Reading a nanobody interface on the C-terminal domain of Spo0A, edit by edit

The surface covered here is a shallow patch built from two helical stretches and the loop between them. One stretch, running from Glu42 to Lys50 of the target with a short loop break at Arg47, offers the greasy side chains of Leu45 and Leu46 beside the acidic Asp43. The other, beginning at Glu102, shows Ile103, Gly106, Ile107 and the acidic Asp110. The connecting loop adds Leu93, Tyr95 and Thr100. The target is the C-terminal domain of the sporulation initiation factor Spo0A, from unclassified Anaerotruncus; Spo0A is the master regulator that commits spore-forming bacteria to sporulation.

Target sequence: MTETPLQPIYSLKELLRILHISKAYDGYPLLVTAVELAMEDEDRLLRVTKLLYPEIARRHGTSTVCVQKNLRKVIAVCWEHDGKNRIQAISGLCYEQKPTPEIFIGILADYMEKIQRGGKSR

The binder is a nanobody, a single antibody domain that reads its target mainly through three loops, CDR1, CDR2 and CDR3. Its residues are numbered sequentially along the chain.

Starting binder sequence: EVQLVESGGGLVQAGGSLGLSCSASGLTINNYFMGWYRQAPGKQREFVARILLAGLIKYADTVKGRFTISRDNAKNTVYLQMNSLKPEDTAVYYCSSKRSDEPDYWGQGTLVTVSS

Backbone model:
């Protein structure tokens, strides 16, 4: 995940910075955990309320409702700041509407998987 | 109304190849985990392949290296290319779409028969 000087984006935190997702949002650390969990087991994205949010809530000492609310907020902020174009740049897909949380997290997890597996740069 | 329509099934000799298509309407495929399942006579439906994005593709162990799932967003269509077919691949193949907080959607199925 870290360090090789041959990659312009080599960490999730750098990806989130490029997407203009501020560390100031309560959803930022929740999103980091969400992407890491999805990279470990993508099946969590098929049933986020059962397979993803409870584990995020447990790790962060909060509720599943709070997880959902804060993730939705962060995604909305990203979308409002040219998110359609930024999502297209990292995914290759044009989204006409703001993605659902599982799709957004999936897009980030997919990007990180490609970086980690292709970390020989290119 | 969501509709998934499979096509491309047929009879093929063992060792041969066959391409399946799943045309979607009522949903945009890049908002869903799209996939293929199959059901042989007398057996439960089993997972074959699933795609969200190029880095998030999953195959059943029994088809890895032989089958390739792909998508064409402009046509709103998902494909399953099946190579090196075996008689054990004989089944009705179903297209699926899955997203959290929604019911799973299924096509009507297309029959693939692989003869010896």

Every structure and every outcome below is computed: none of these proteins has been made or tested, and the effects on binding are predictions.

In the starting model, CDR1 places Phe33 on target Leu45 and Leu46, while Asn30 lies against target Tyr95 and bonds to it through its backbone. In CDR2, Arg50 and Lys58 form salt bridges with target Asp43, Leu53 covers Leu93, Ile107 and Asp110, and the backbones of Gly55 and Leu56 hydrogen-bond to Asp110. In CDR3, Ser100 bonds to the target backbone at Val48 and Glu102. Each variant below is built on the incumbent, the best design so far, and replaces it only if it is predicted to be better.

1. The first variant combines R50K in CDR2 with R99Y in CDR3. Predicted affinity decreases sharply, and the incumbent stays. Before the edits, Arg50 pairs with target Asp43 and rests on Leu46, and Arg99 lies against Thr100 and Glu102. The new model is too uncertain to show where Lys50 or Tyr99 goes. R50K keeps the positive charge, whereas R99Y removes one beside an acidic residue, which may matter; the pair cannot be separated.

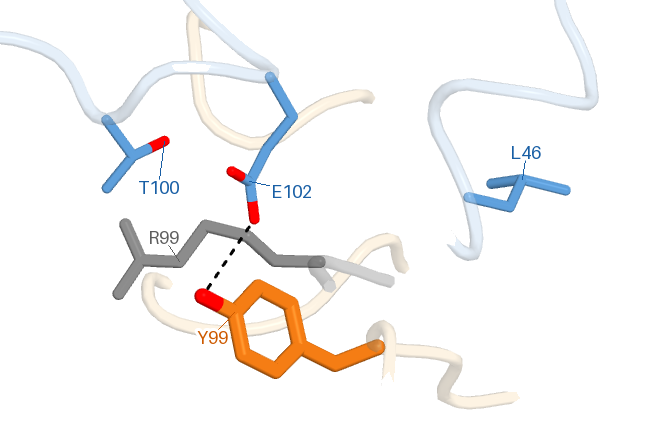
R99Y beside target Leu46, Thr100 and Glu102, with the old side chain in gray, the new one in orange and the target's residues in blue. These views use one predicted model apiece and draw its polar contacts as dashes; only those that persist from model to model count as bonds in the text.

2. Y32L changes a CDR1 residue at the edge of the interface. It is predicted to be damaging, by a plain margin, so Tyr32 is kept. Both the old tyrosine and the new leucine only graze target Ile103. Elsewhere, Leu52 moves from Gly106 to Ile103, the backbone bond from Leu56 to Asp110 disappears, and binder Asp101 gains contact with Thr49. These modest shifts do not fully explain the result. Perhaps the aromatic ring does more for the shape of the binder's own loop than for the target.

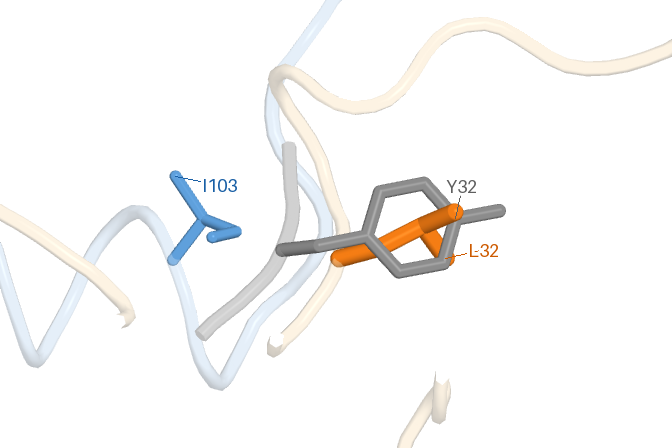
Y32L near target Ile103.

3. N31L and F33P are both in CDR1. Together they are computed to be strongly unfavorable, and neither is carried forward. Asn31 starts with only light contact to target Tyr95 and Ile103, while Phe33 covers Leu45 and Leu46. No reliable placement emerges for either replacement. Proline is smaller than phenylalanine and has no aromatic ring, so it probably covers the two leucines poorly, though N31L may share the blame.

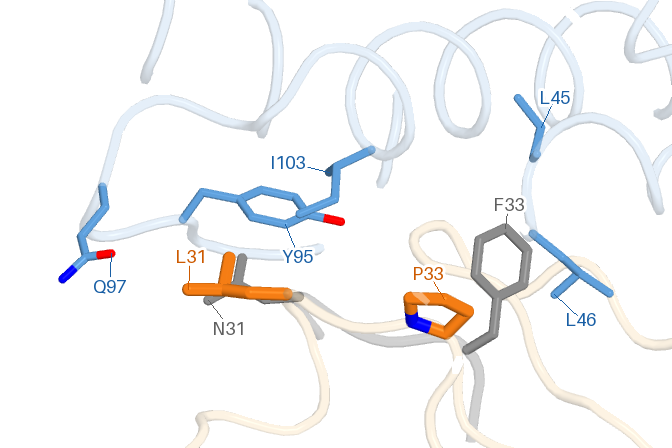
N31L and F33P, with target Leu45, Leu46, Tyr95, Gln97 and Ile103.

4. The next variant joins L52T in CDR2 to R99L in CDR3. It is expected to be a much weaker binder, and the incumbent is unchanged. Leu52 sits on target Gly106, and Arg99 on Thr100 and Glu102; the model gives no dependable position for Thr52 or Leu99. As with R99Y, the edit at position 99 takes a positive charge away from Glu102. That is a plausible cost, but L52T also trades a greasy side chain for a more polar one.

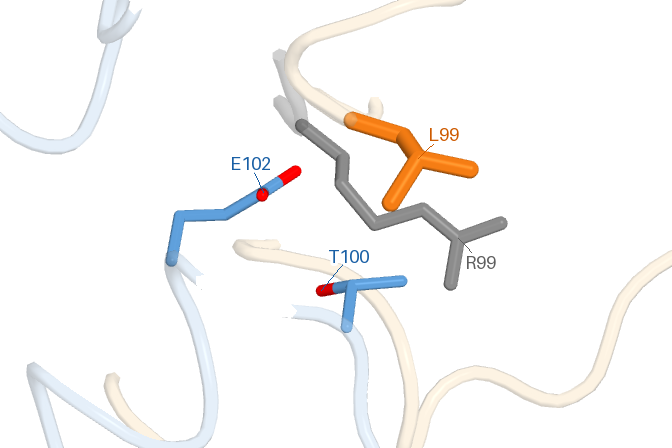
R99L beside target Thr100 and Glu102.

5. L53F and A54G are neighbors in CDR2. Predicted affinity decreases, and both edits are dropped. Leu53 originally touches target Leu93, Ile107 and Asp110. Phe53 keeps the first two and reaches Ile103, but leaves Asp110, while Leu52 comes away from Gly106. Ala54 had only a slight contact with Asp110, and Gly54 has no steady one. The larger aromatic ring may fit this spot less well than leucine, although A54G could contribute.

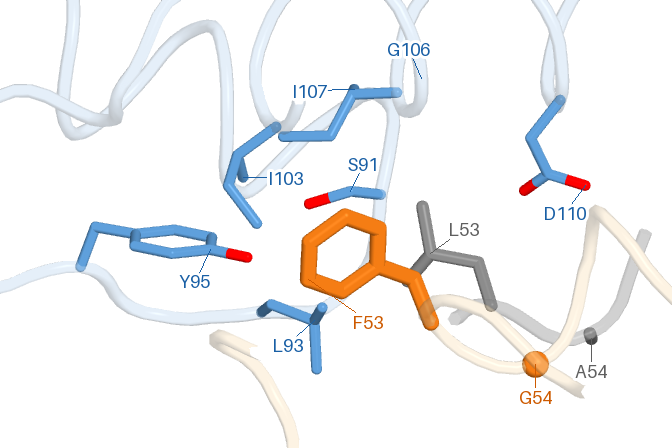
L53F and A54G, with target Leu93, Ile103, Gly106, Ile107 and Asp110 among the residues drawn.

6. N31G and F33I return to CDR1. This pair is predicted to be severely damaging, so Asn31 and Phe33 remain. Gly31 keeps the same faint contact with target Tyr95 and Ile103 that Asn31 had. Ile33 still meets Leu46 but no longer Leu45. Leu52, Leu56 and Lys58 pick up packing on Ile103, Glu42 and Asp43, yet Leu56 loses its backbone bond to Asp110 and Ser100 its side-chain bond to the backbone of Val48. A smaller, non-aromatic residue at 33 seems to cover the leucines less completely.

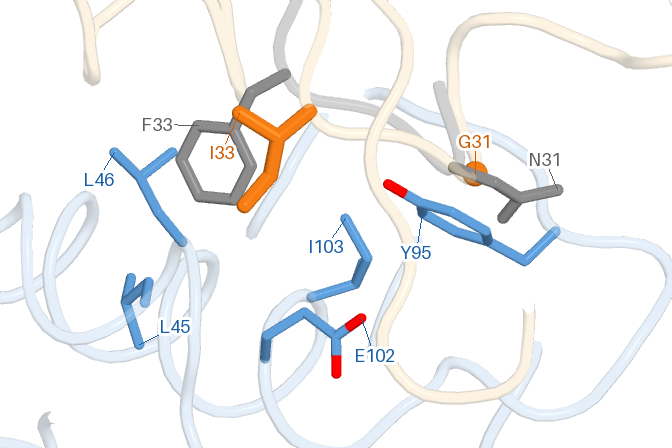
F33I and N31G, with target Leu45, Leu46, Tyr95, Glu102 and Ile103.

7. L53H tests position 53 of CDR2 by itself. The variant is expected to be a weaker binder, and Leu53 is retained. His53 holds on to target Leu93 but gives up Ile107 and Asp110. Three backbone hydrogen bonds vanish as well: Asn30 to Tyr95, and Gly55 and Leu56 to Asp110. A new salt bridge between binder Asp101 and target Arg72 does not make up for this in the prediction. The likely reason is polarity, since histidine suits a greasy patch less well than leucine.

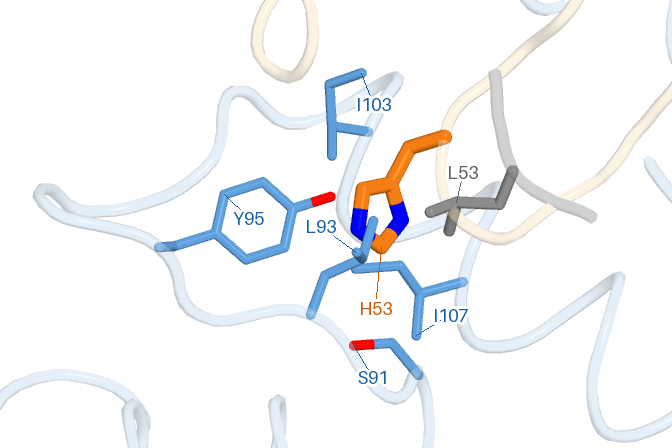
L53H, with the old binder laid onto the new pose, near target Leu93, Tyr95, Ile103 and Ile107 among others.

8. A54Y in CDR2 is paired with S100V in CDR3. Computation finds the combination highly unfavorable, and the incumbent stands. Ala54 merely brushes target Asp110, whereas Ser100 bonds to the backbone of Val48 through its side chain and to Glu102 through its own backbone. Neither new side chain can be placed with confidence. Both are bulkier than what they replace, and valine cannot hydrogen-bond through its side chain; either edit could be responsible.

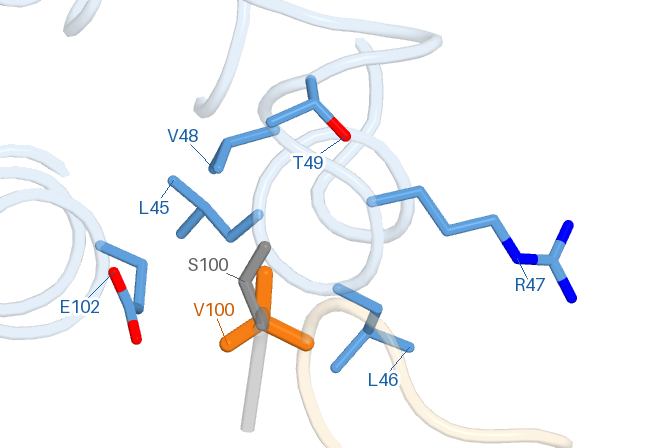
S100V, with target Leu45, Leu46, Arg47, Val48, Thr49 and Glu102.

9. N30I in CDR1 comes with A54P in CDR2. Predicted affinity increases, and this variant becomes the incumbent, carrying both edits forward. Asn30 touched only Tyr95 of the target; Ile30 covers Leu93 too and keeps the backbone bond to Tyr95. Pro54 grazes Asp110 much as Ala54 did. There are losses: Leu52 leaves Gly106, Leu53 leaves Leu93, and the Leu56 backbone bond to Asp110 goes. Greasy isoleucine on Leu93 is a reasonable explanation, but the contribution of A54P is unknown.

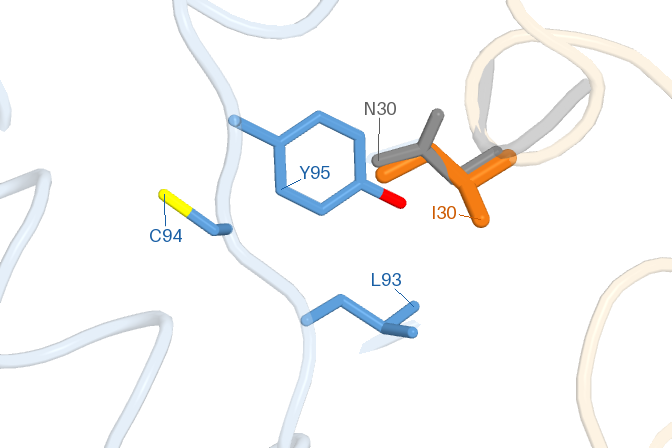
N30I, with target Leu93, Cys94 and Tyr95.

10. Y32Q in CDR1 and S100N in CDR3 are tried on the new incumbent. They are predicted to be damaging together, and neither is kept. Gln32 grazes target Ile103 just as Tyr32 does. Asn100 retains a side-chain bond to the backbone of Val48 and packs against Arg47 and Val48, but the backbone bond to Glu102 is lost, and Arg99 comes off Thr100. The larger asparagine may disturb this closely fitted stretch; the loss of the aromatic ring at 32 may also count.

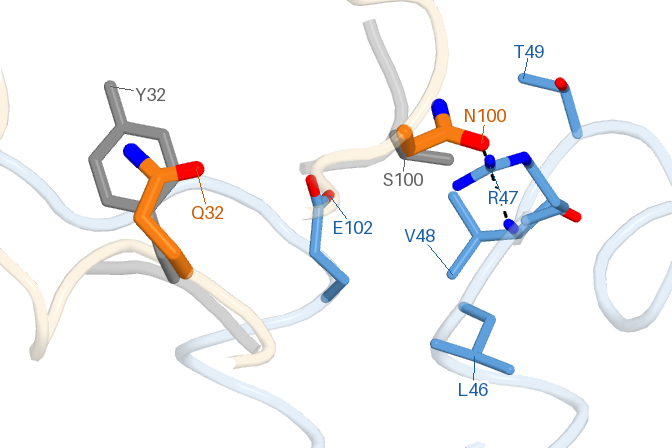
S100N and Y32Q, with target Leu46, Arg47, Val48, Thr49 and Glu102.

11. Y32F removes only the hydroxyl group of the CDR1 tyrosine. It is predicted to be tolerated, with affinity about the same, so the incumbent is not replaced. Phe32 keeps the light touch on target Ile103, and the one listed loss is Arg99 packing on Thr100. Set beside Y32L, the result suggests that the aromatic ring matters at this position and the hydroxyl does not.

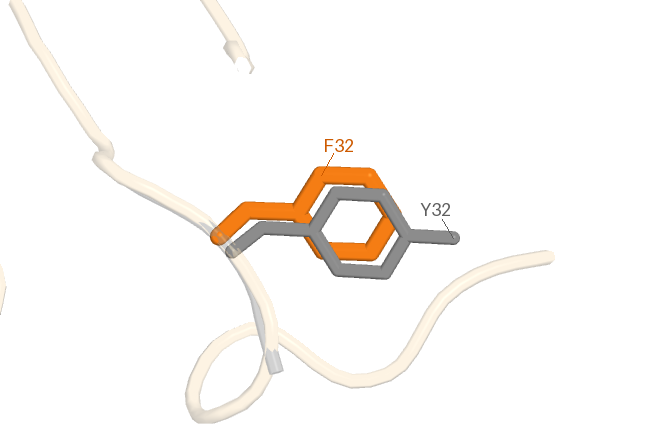
Y32F, with no target residue close enough to be drawn.

12. F33S in CDR1 is combined with I57R in CDR2. The variant is expected to be a weaker binder, and both edits are left behind. Ser33 barely reaches target Leu46 and abandons Leu45. Arg57, like Ile57, only skims Glu42. Asn31 trades Tyr95 for Gln97, Ser100 gains a side-chain bond to Glu102, Ile30 loses its backbone bond to Tyr95, and Leu53 leaves Asp110. A small polar serine is a poor match for two leucines, though I57R is not cleared.

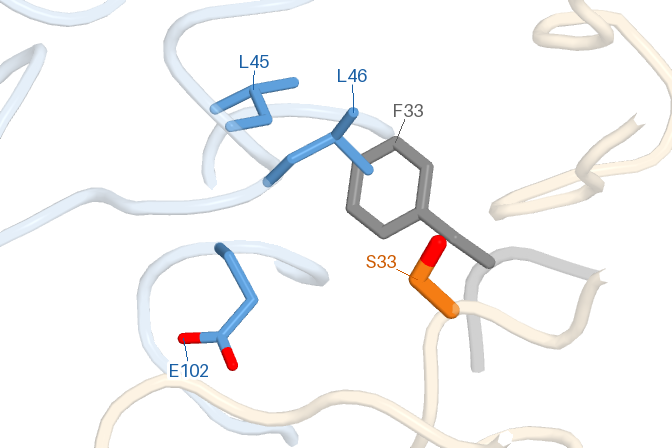
F33S, with target Leu45, Leu46 and Glu102.

13. I30Y in CDR1 goes with D104W, late in CDR3. Predicted affinity decreases sharply, and the incumbent keeps Ile30 and Asp104. Tyr30 looks good on paper: it still packs on target Leu93 and Tyr95, keeps the backbone bond to Tyr95, and adds a side-chain bond to the backbone of Cys94. Trp104, however, has no steady contact where Asp104 had a salt bridge with Arg47. Exchanging that charge for a large ring may be the problem, but the contacts do not settle it.

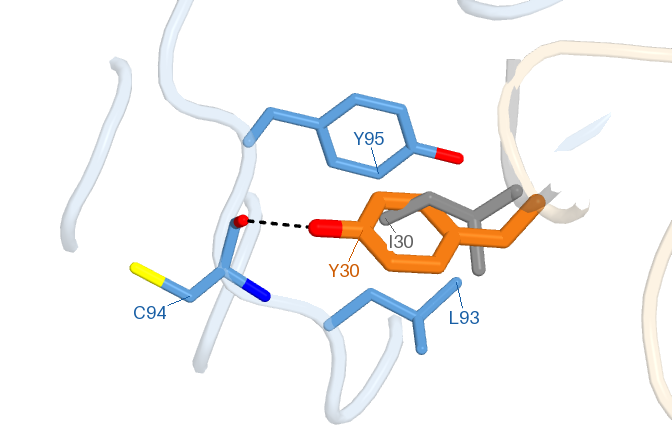
I30Y, with target Leu93, Cys94 and Tyr95.

14. D104P acts on the same CDR3 position alone. It is computed to be favorable, and the variant becomes the incumbent with Pro104 in place. The salt bridge to target Arg47 is lost here too, so its absence need not be harmful. In the new model, the side chain of Lys98 bonds to the backbone of Leu46 and no longer crowds the like charge of Arg47, while the side chain of Ser100 adds bonds to the backbone of Leu45 and Arg47. Easing that repulsion may help, but the contacts alone cannot prove it.

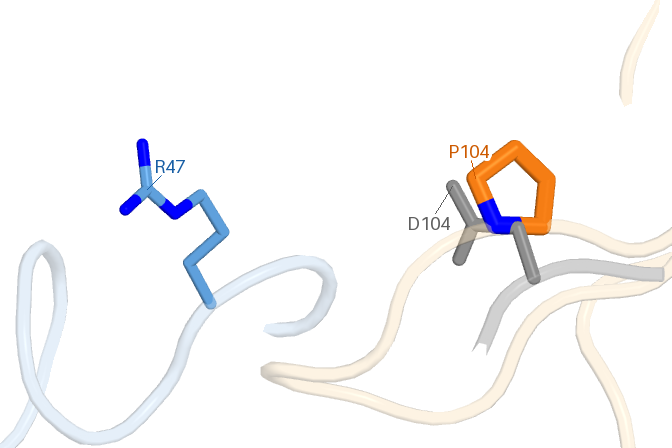
D104P, with target Arg47.

15. I30S in CDR1 and S100N in CDR3 form the next pair. They are predicted to be very damaging, and the incumbent holds. Ser30 keeps target Tyr95 but loses Leu93 and the backbone bond. Asn100 bonds to Val48 and Thr49 but loses its backbone bond to Glu102. Asp101 gains a salt bridge with Arg47, while Leu53 and Gly55 lose contacts with Asp110 and Lys58 its packing on Asp43. Small, polar serine probably suits Leu93 less well than isoleucine, but the two edits remain entangled.

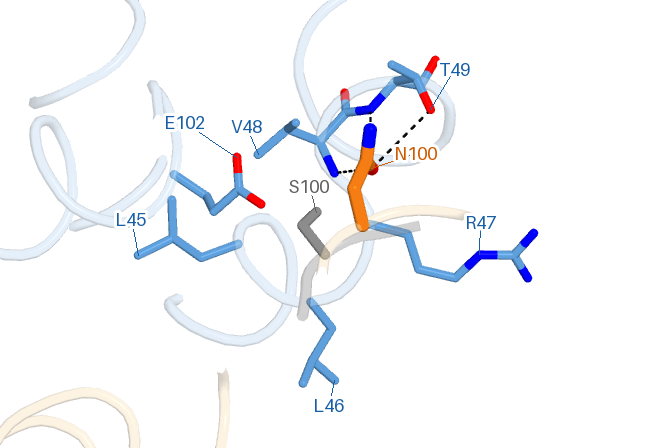
S100N, with target Leu45, Leu46, Arg47, Val48, Thr49 and Glu102.

16. S100A strips the hydroxyl from the CDR3 serine. The edit is predicted to be tolerated, leaving affinity about level, and Ser100 stays in the incumbent. Ala100 loses every side-chain bond to the target backbone from Leu45 to Val48, and Lys98 loses its bond to Leu46. What survives is the packing on Val48 and Glu102 and the backbone bond to Glu102. The lost bonds therefore appear to add little to predicted affinity, and are a doubtful explanation for the gain with D104P.

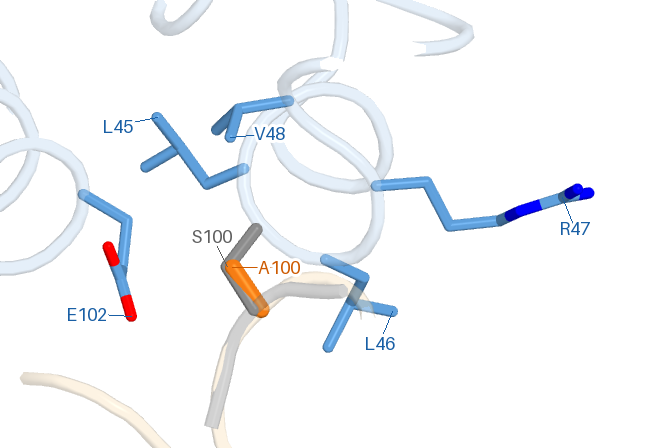
S100A, with target Leu45, Leu46, Arg47, Val48 and Glu102.

17. F33L examines the CDR1 phenylalanine with no companion edit. It is computed to be unfavorable, by a plain margin, and Phe33 remains. Leu33 keeps target Leu46 but not Leu45, which Leu52 now touches instead. On the far side, Leu53 and Leu56 leave Asp110, and the Gly55 backbone bond to it is lost. Even a greasy replacement falls short, which points to the size and aromatic character of phenylalanine.

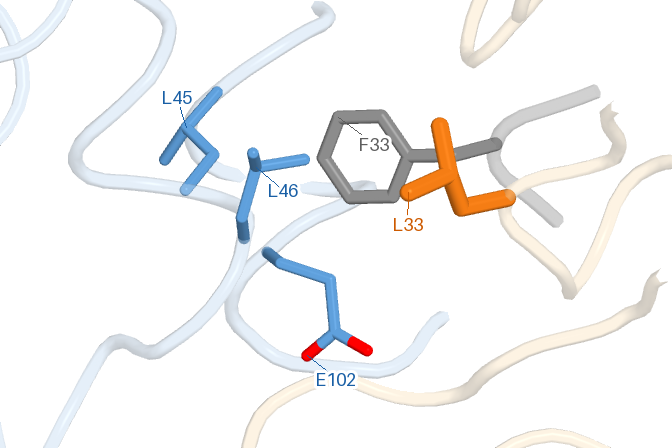
F33L, with target Leu45, Leu46 and Glu102.

18. N31R in CDR1 is joined to G55R in CDR2. The variant is expected to be a stronger binder, and it replaces the incumbent with both arginines. Asn31 barely met target Tyr95 and Ile103; Arg31 packs on Tyr95, and its side chain bonds to the backbone of Gln97 and Lys98. Gly55 offered only its backbone bond to Asp110. Arg55 keeps that bond, adds a salt bridge to Asp110, and packs on Glu113 and Lys114. Positive charge suits this acidic spot, but the share owed to each arginine is unresolved.

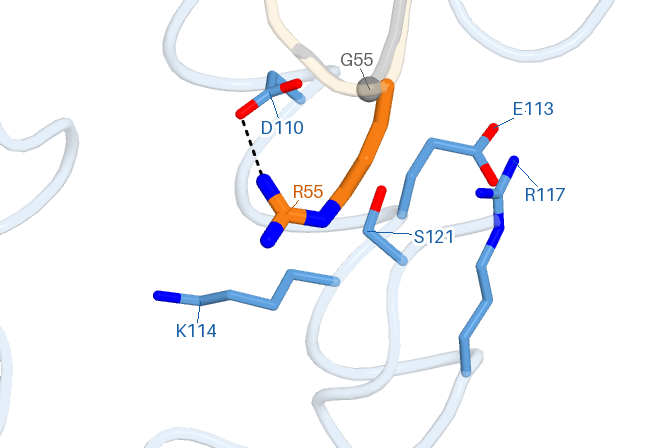
G55R, with target Asp110, Glu113, Lys114, Arg117 and Ser121.

That variant is the best design overall, and its predicted affinity is far better than that of the start. It carries N30I, N31R, A54P, G55R and D104P.

Final binder sequence: EVQLVESGGGLVQAGGSLGLSCSASGLTIIRYFMGWYRQAPGKQREFVARILLPRLIKYADTVKGRFTISRDNAKNTVYLQMNSLKPEDTAVYYCSSKRSDEPPYWGQGTLVTVSS

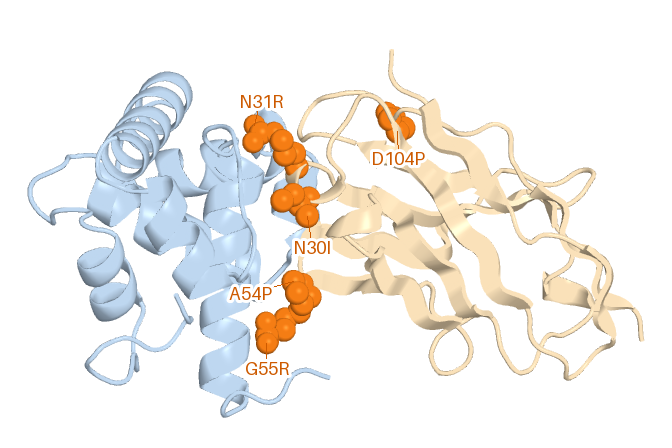
The whole final complex, with the target in pale blue, the binder in pale orange, and the side chains that differ from the start as orange spheres.

What this target wants from a binder, as far as the predictions go, is a greasy center with positive charge around it. At position 33 they favor phenylalanine over target Leu45 and Leu46: leucine alone is worse, and proline, isoleucine and serine all fail in company. Position 32 favors an aromatic ring, either tyrosine or phenylalanine. Position 53 favors leucine against Ile107 and Asp110; histidine is worse, and phenylalanine probably is too. At position 30, isoleucine appears in the better design, while serine and tyrosine appear only in poor pairs.

Charge should answer charge. Arg50 and Lys58 face target Asp43, and Arg55 faces Asp110. Lys58 is never edited, and Arg50 only once, alongside another change, so their importance is inferred from their contacts. Arg99, near Glu102, is best left alone, since both replacements sit in much weaker predicted pairs. Arg31 is promising beside Tyr95, but it was gained together with Arg55.

At position 100 the predictions favor a small residue: serine and alanine are about equal, while asparagine and valine occur only in losing combinations. Position 104 favors proline over aspartate, and tryptophan is a risk. The things to avoid are polar or undersized side chains over the leucines, bulk at position 100, and the assumption that more hydrogen bonds must mean a higher predicted affinity.